Q: What is the target?

A: A glyoxalase from Bacteroidota, possibly just one domain of the protein.

Q: The target sequence is: MIKGLFETHIEVSNMEEAIAFYSNILNLELAHIDHPRRIAFLWLTPAKKAMLGLWEKPSPIQKRHFAFQCDLEFIRDSAVSWLEKNDLKPYNFLNNGSAEPMVFAWMPAIAIYFDDPDGNSLEFISMLEGQGLPELGVINYVDWLKITETIQKPT
The starting design, a 67-residue minibinder, is: SEPFTEEEKRKLARAFREYLDRRREAEANGGNPEEREEAREQLLESLRKIFPDASDDDLEKFARTFQ

Predicted structure:
Amino acid sequence: MIKGLFETHIEVSNMEEAIAFYSNILNLELAHIDHPRRIAFLWLTPAKKAMLGLWEKPSPIQKRHFAFQCDLEFIRDSAVSWLEKNDLKPYNFLNNGSAEPMVFAWMPAIAIYFDDPDGNSLEFISMLEGQGLPELGVINYVDWLKITETIQKPT
Amino acid sequence: SEPFTEEEKRKLARAFREYLDRRREAEANGGNPEEREEAREQLLESLRKIFPDASDDDLEKFARTFQ
């Protein structure tokens, strides 16, 4: 039975520059380089439970999307400023000109997006506590807290 | 304090979704305080339909968290 996603890959235009981005900026651990095929494999946290493959291809590359699981506290408190400090441009799912993280109310989960140097769409995501409320759609975190305190209050 | 039923939660979520949409439109139209208050009044009307036995004071307290 399937237990999770173990490995996926994205295309990058320069493997060495991509390794520097994903290892040094995003702190992923380099696992292996297949030099003949120009593929770098990186461990996701925790090590040996999931992998990202960086496949070198000529420009323009085929852009893809995936999400990194992160702590709620990081996304809520730090991710926007952390991305900006690293010269990355955070954006939200609504792509509304704000960098504010958004909540997918049906999961529920909070998320923020940014691009790698080749334009692959990356995401930091964390599950939120409580019941999903699909009719809310996508909302900001402050409204999520106010509404869920109203609807899902403890005894 | 009693938990809401699943039906009550769905109705509340729809009412808040409608409120958030009206609030967003008011902000896009210049952030007029009157338009924001109209959005809150419509939320209160929706809450009265969901909880017809609740007092207006209780519903106002309930809605006050949305500014």
Where does it sit?

A: On the target's C-terminal helices and loops, from Gln131 to Thr155, mainly using its own first helix. All structures and changes in binding here are computed, not measured. Each mutant is compared with the template, the best design so far, and target residues are marked as such.

Q: What does F62Q do in the binder's third helix?

A: It is predicted to be harmless, with no real gain, so the template stays. Phe62 rests on target Thr150, while glutamine only grazes it. The ring seems dispensable.

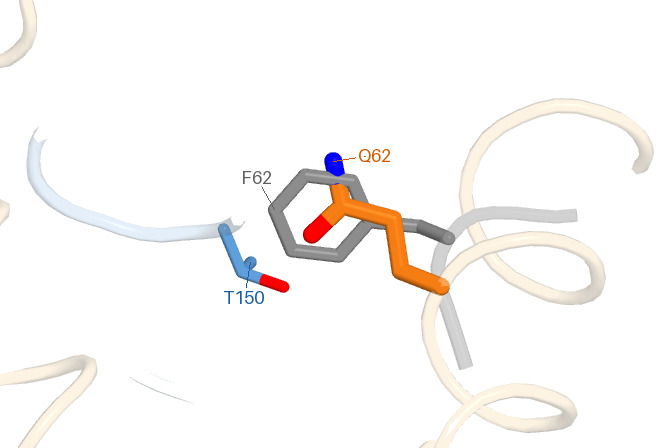
F62Q beside target Thr150, with the old side chain gray, the new one orange and target residues blue. Throughout, dashed lines are the polar contacts of just the one model drawn; a bond that most other predictions lack is treated as absent in the text.

Q: And F16A+R17I, in the first helix?

A: The pair is predicted to be very harmful. Phe16 covers target Ile147, Thr150 and Ile151; alanine reaches only Ile147. Arg17 hydrogen-bonds to the backbone of target Leu136 and Val138, which isoleucine's side chain cannot do. The binder shifts, and its new contacts apparently fail to compensate.

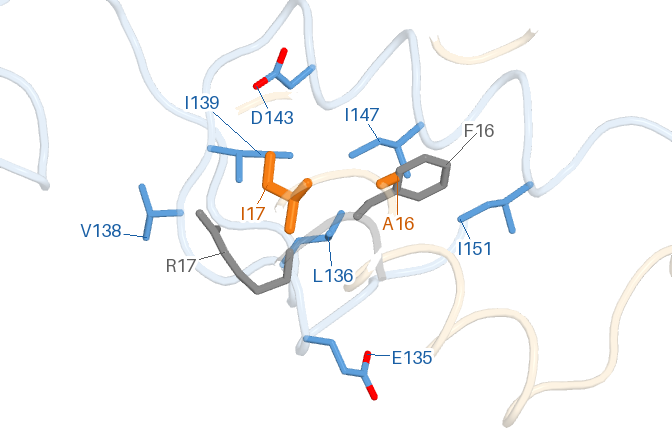
F16A+R17I near target Leu136, Val138, Ile147 and Ile151.

Q: What about E6S+R17T?

A: Very harmful, the prediction says, and the binder has no reliable placement. Shorter side chains may fail to reach target Gln131, which Glu6 hydrogen-bonds, and the backbone that Arg17 holds.

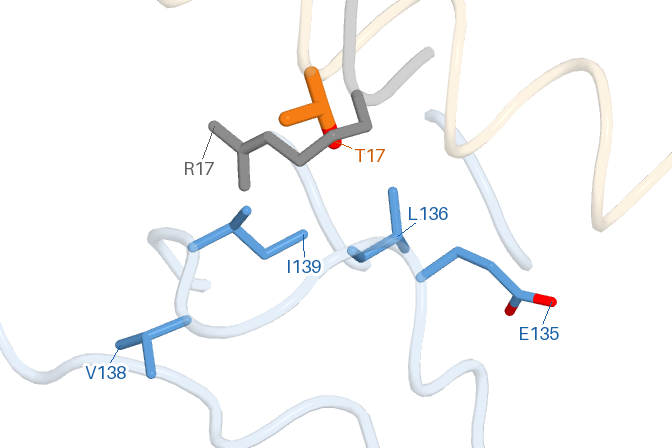
R17T near target Leu136 and Val138.

Q: How does R10E+R17F fare?

A: It too is predicted to be very harmful, leaving the binding mode uncertain. Arg10 lies against target Glu135, which could repel a glutamate, and phenylalanine cannot supply Arg17's hydrogen bonds.

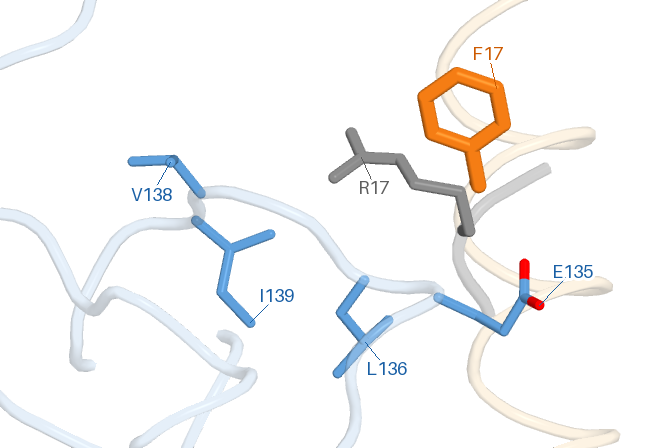
R17F near target Glu135, Leu136 and Val138.

Q: And S1N+A13P?

A: The predicted effect is severely harmful, with no dependable complex. Ser1 skims target Pro154 and Thr155, and Ala13 nestles against target Leu136. Proline may distort the first helix, though neither swap is tested alone.

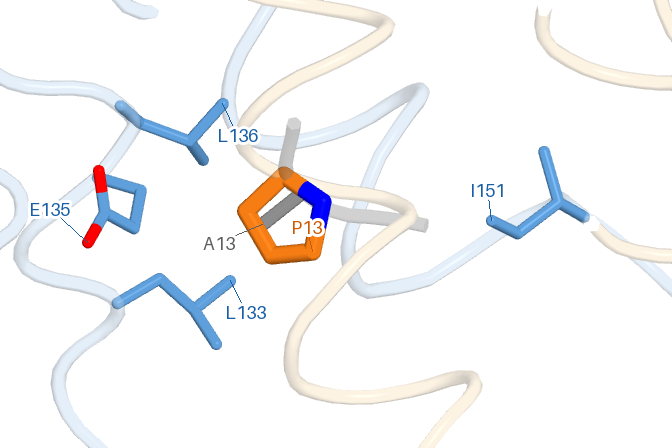
A13P near target Leu133 and Leu136.

Q: What happens with A13K+R14Y?

A: This mutant is predicted to be very harmful, and its position is unresolved. Lysine could crowd target Leu136, while tyrosine lacks the charge for Arg14's salt bridge to target Glu135.

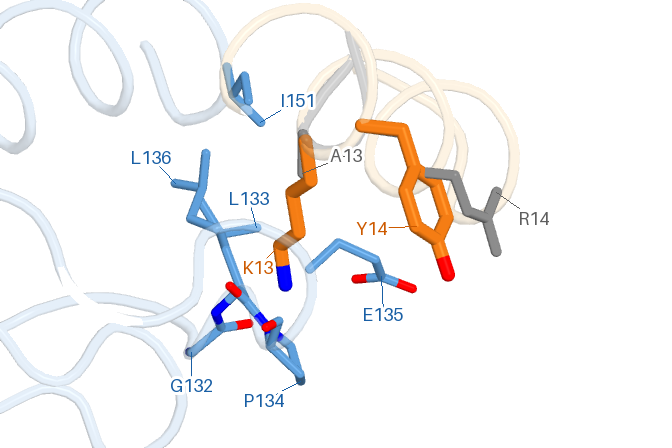
A13K+R14Y laid onto the earlier design's pose, near target Glu135 and Leu136.

Q: What about E2R+T65I, near the binder's ends?

A: It is predicted to be helpful and becomes the template. Arg2 brushes target Pro154 and Thr155, where glutamate had no stable contact. Thr65's backbone hydrogen bond to target Lys146 gives way to packing by Ile65, and Phe66 gains contact with target Asp143. Added nonpolar contact may contribute, but the credit cannot be divided.

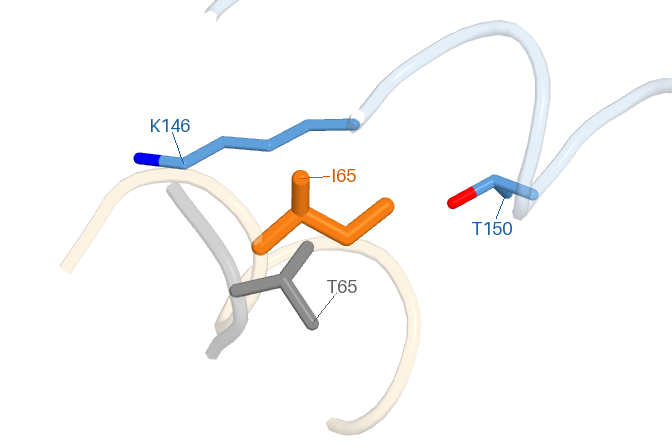
T65I beside target Lys146 and Thr150.

Q: And L20Y+R23H, further along the first helix?

A: That is predicted to be harmful. Leu20 touches target Ile139 and Asp143, whereas tyrosine keeps only Ile139. Histidine, shorter and mostly neutral, loses Arg23's salt bridge to target Asp143, a plausible cost.

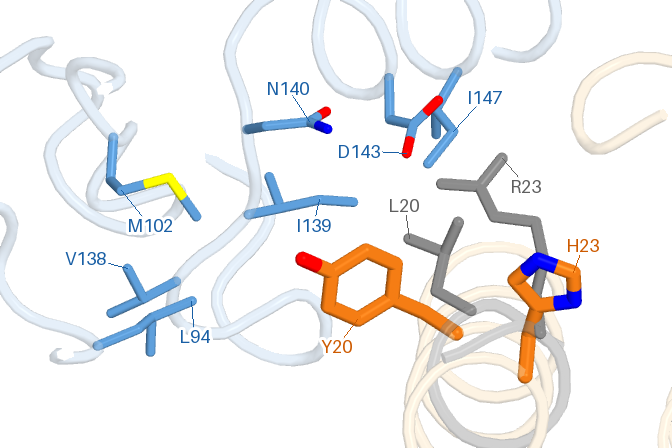
L20Y+R23H near target Ile139 and Asp143.

Q: How about K9Q+L12I?

A: Harmful, by prediction. Both positions still touch target Ile151, but the hydrogen bonds from Lys9 and Glu6 to target Gln131 disappear, suggesting a polar rather than a packing problem.

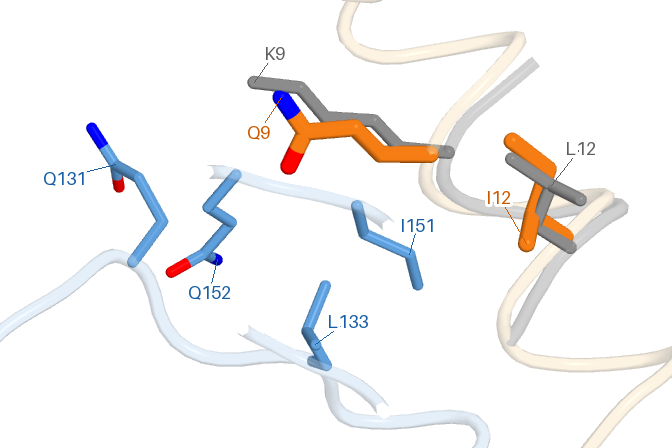
K9Q+L12I near target Gln131 and Ile151.

Q: What does E6H+F16W do?

A: It is predicted to be very harmful. Histidine only brushes target Gln131, losing Glu6's hydrogen bond. Tryptophan meets the same target residues as Phe16, so the contacts do not show whether its bulk adds to the damage.

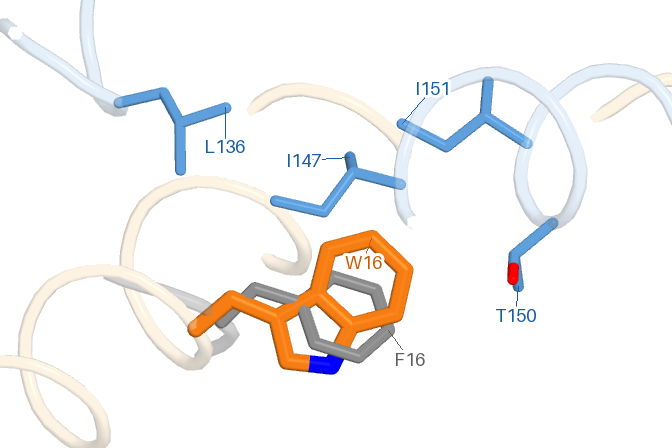
F16W against target Ile147, Thr150 and Ile151.

Q: And K9L alone?

A: This swap is predicted to be harmful. Leucine keeps the contact with target Ile151 but cannot hydrogen-bond to target Gln131. Glu6 loses its bond there too, and Phe16 leaves target Thr150. Lysine's amino group may organize this polar cluster.

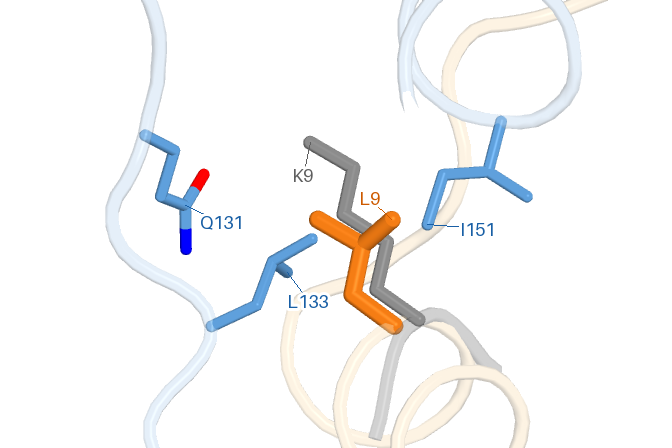
K9L near target Gln131 and Ile151.

Q: What about F62R+Q67D?

A: The pair is predicted to be helpful, and both swaps enter the template. Phe62 now lies against target Thr150 and Thr155, while arginine merely grazes Thr150. Asp67 lightly touches target Lys146, where glutamine had no lasting contact. Charge attraction could help, but such faint contacts leave the gain unexplained.

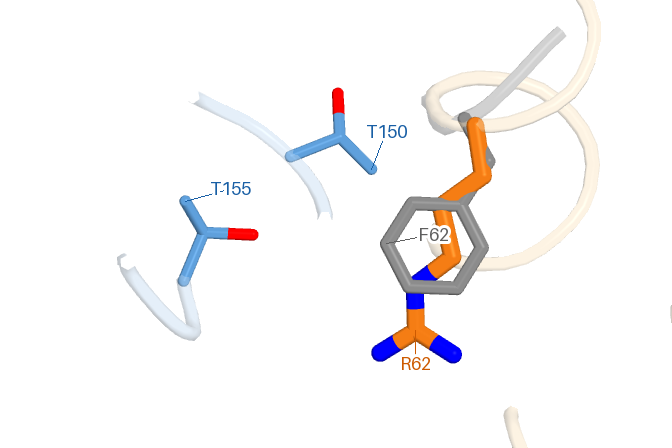
F62R near target Thr150 and Thr155.

Q: And R2V+E6M?

A: The prediction is that it is harmful. Valine, like Arg2, only skims the target's tail. Methionine leans on target Gln131 without Glu6's hydrogen bond, which may be the cost.

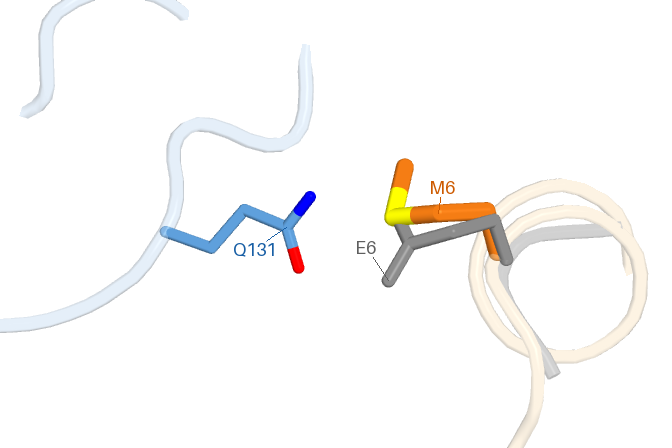
E6M beside target Gln131.

Q: How does S1L fare?

A: It is predicted to be very harmful, with no trustworthy placement. In this template Ser1 sits against target Pro154 and Thr155 and hydrogen-bonds to the latter's backbone. A small polar residue may suit that spot better.

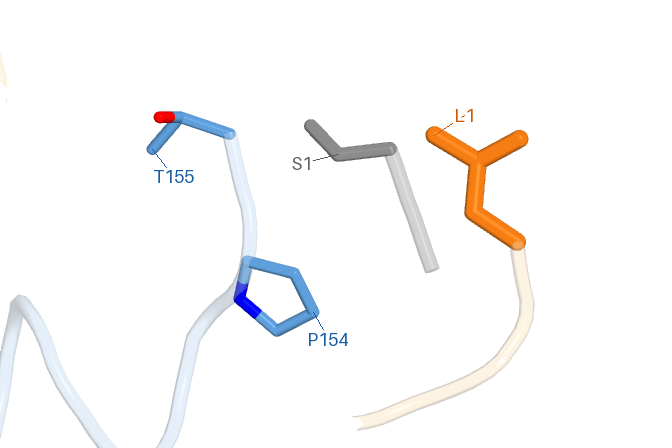
S1L laid onto the earlier design's pose, by target Pro154 and Thr155.

Q: What about S1F+I65N?

A: Again the predicted effect is very harmful, and no clear complex emerges. Phenylalanine puts a bulky nonpolar group in Ser1's place, while polar asparagine may poorly replace Ile65's packing against target Lys146, Ile147 and Thr150.

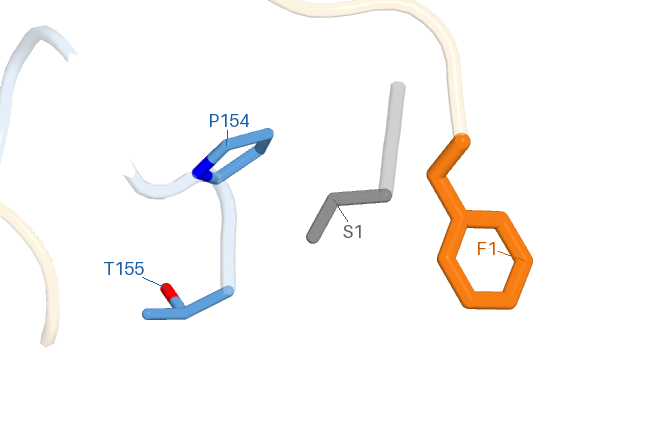
S1F laid onto the earlier design's pose, by target Pro154 and Thr155.

Q: And K9Q+R17M?

A: Together they are predicted to be very harmful. Gln9 still touches target Ile151 and Met17 target Leu136, but the hydrogen bonds to target Gln131, including Glu6's, and to the backbone of target Leu136 and Val138 vanish. Packing alone seems insufficient.

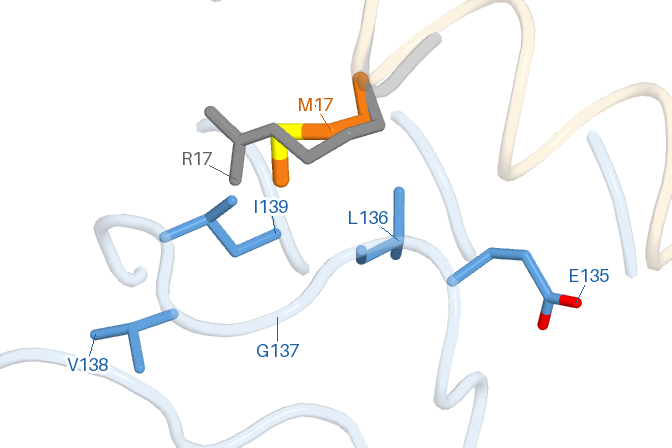
R17M near target Leu136 and Val138.

Q: What does F4M do in the opening loop?

A: It is predicted to be helpful and is kept. Phe4 touches target Ile151; methionine also reaches target Thr155. That terminal residue gains hydrogen bonds with Arg2's backbone and contact with Phe51, although Leu12 and Phe16 leave target Ile151. A flexible side chain may let the target's tail settle closer.

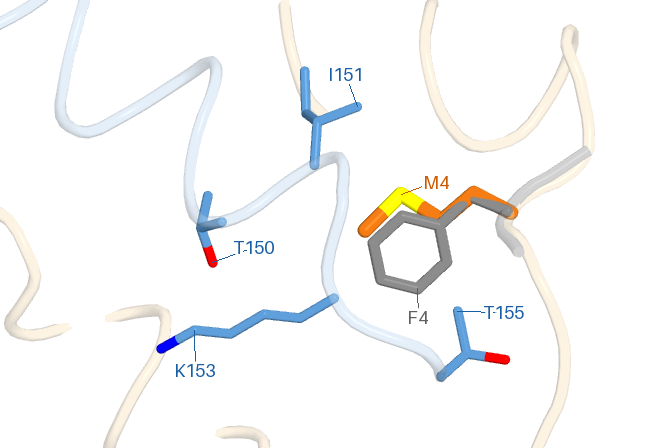
F4M near target Ile151 and Thr155.

Q: Which design is best overall?

A: The one carrying E2R+F4M+F62R+T65I+Q67D, predicted to bind far better than the start, with a confidently modelled interface. Here Arg62 hydrogen-bonds to target Thr150 and to the backbone of target Thr150, Lys153 and Pro154.

Its sequence is: SRPMTEEEKRKLARAFREYLDRRREAEANGGNPEEREEAREQLLESLRKIFPDASDDDLEKRARIFD

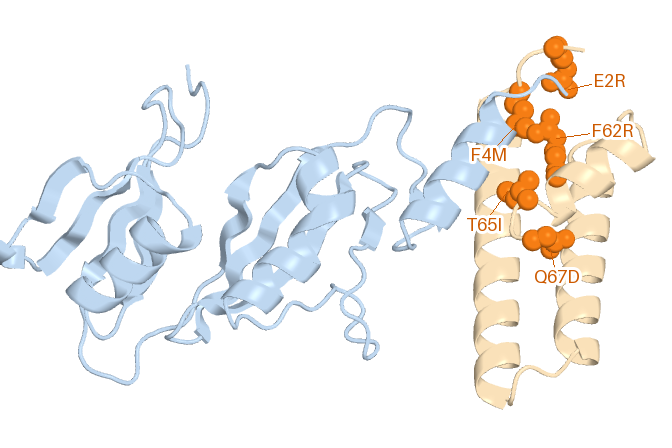
The final complex, target pale blue and binder pale orange, with side chains that differ from the start as orange spheres.

Q: What does this target want from a binder?

A: The predictions favor a first helix that combines packing with polar bonds: Glu6 and Lys9 at target Gln131, Arg17 at the backbone of target Leu136 and Val138, and Arg14 and Arg23 paired with target Glu135 and Asp143. Small Ala13 fits against target Leu136, while Phe16, Ile65 and Phe66 supply nonpolar surface around target Ile147. Toward the target's tail, they favor flexible Met4, a small polar residue at position 1 and the hydrogen-bonding Arg62.

They disfavor trading hydrogen bonds for nonpolar contact at positions 6, 9 and 17, bulky nonpolar residues at position 1, and proline or lysine at position 13. Only the preferences at positions 1, 4 and 9 have support from single swaps; the rest are inferred from paired swaps and modelled contacts.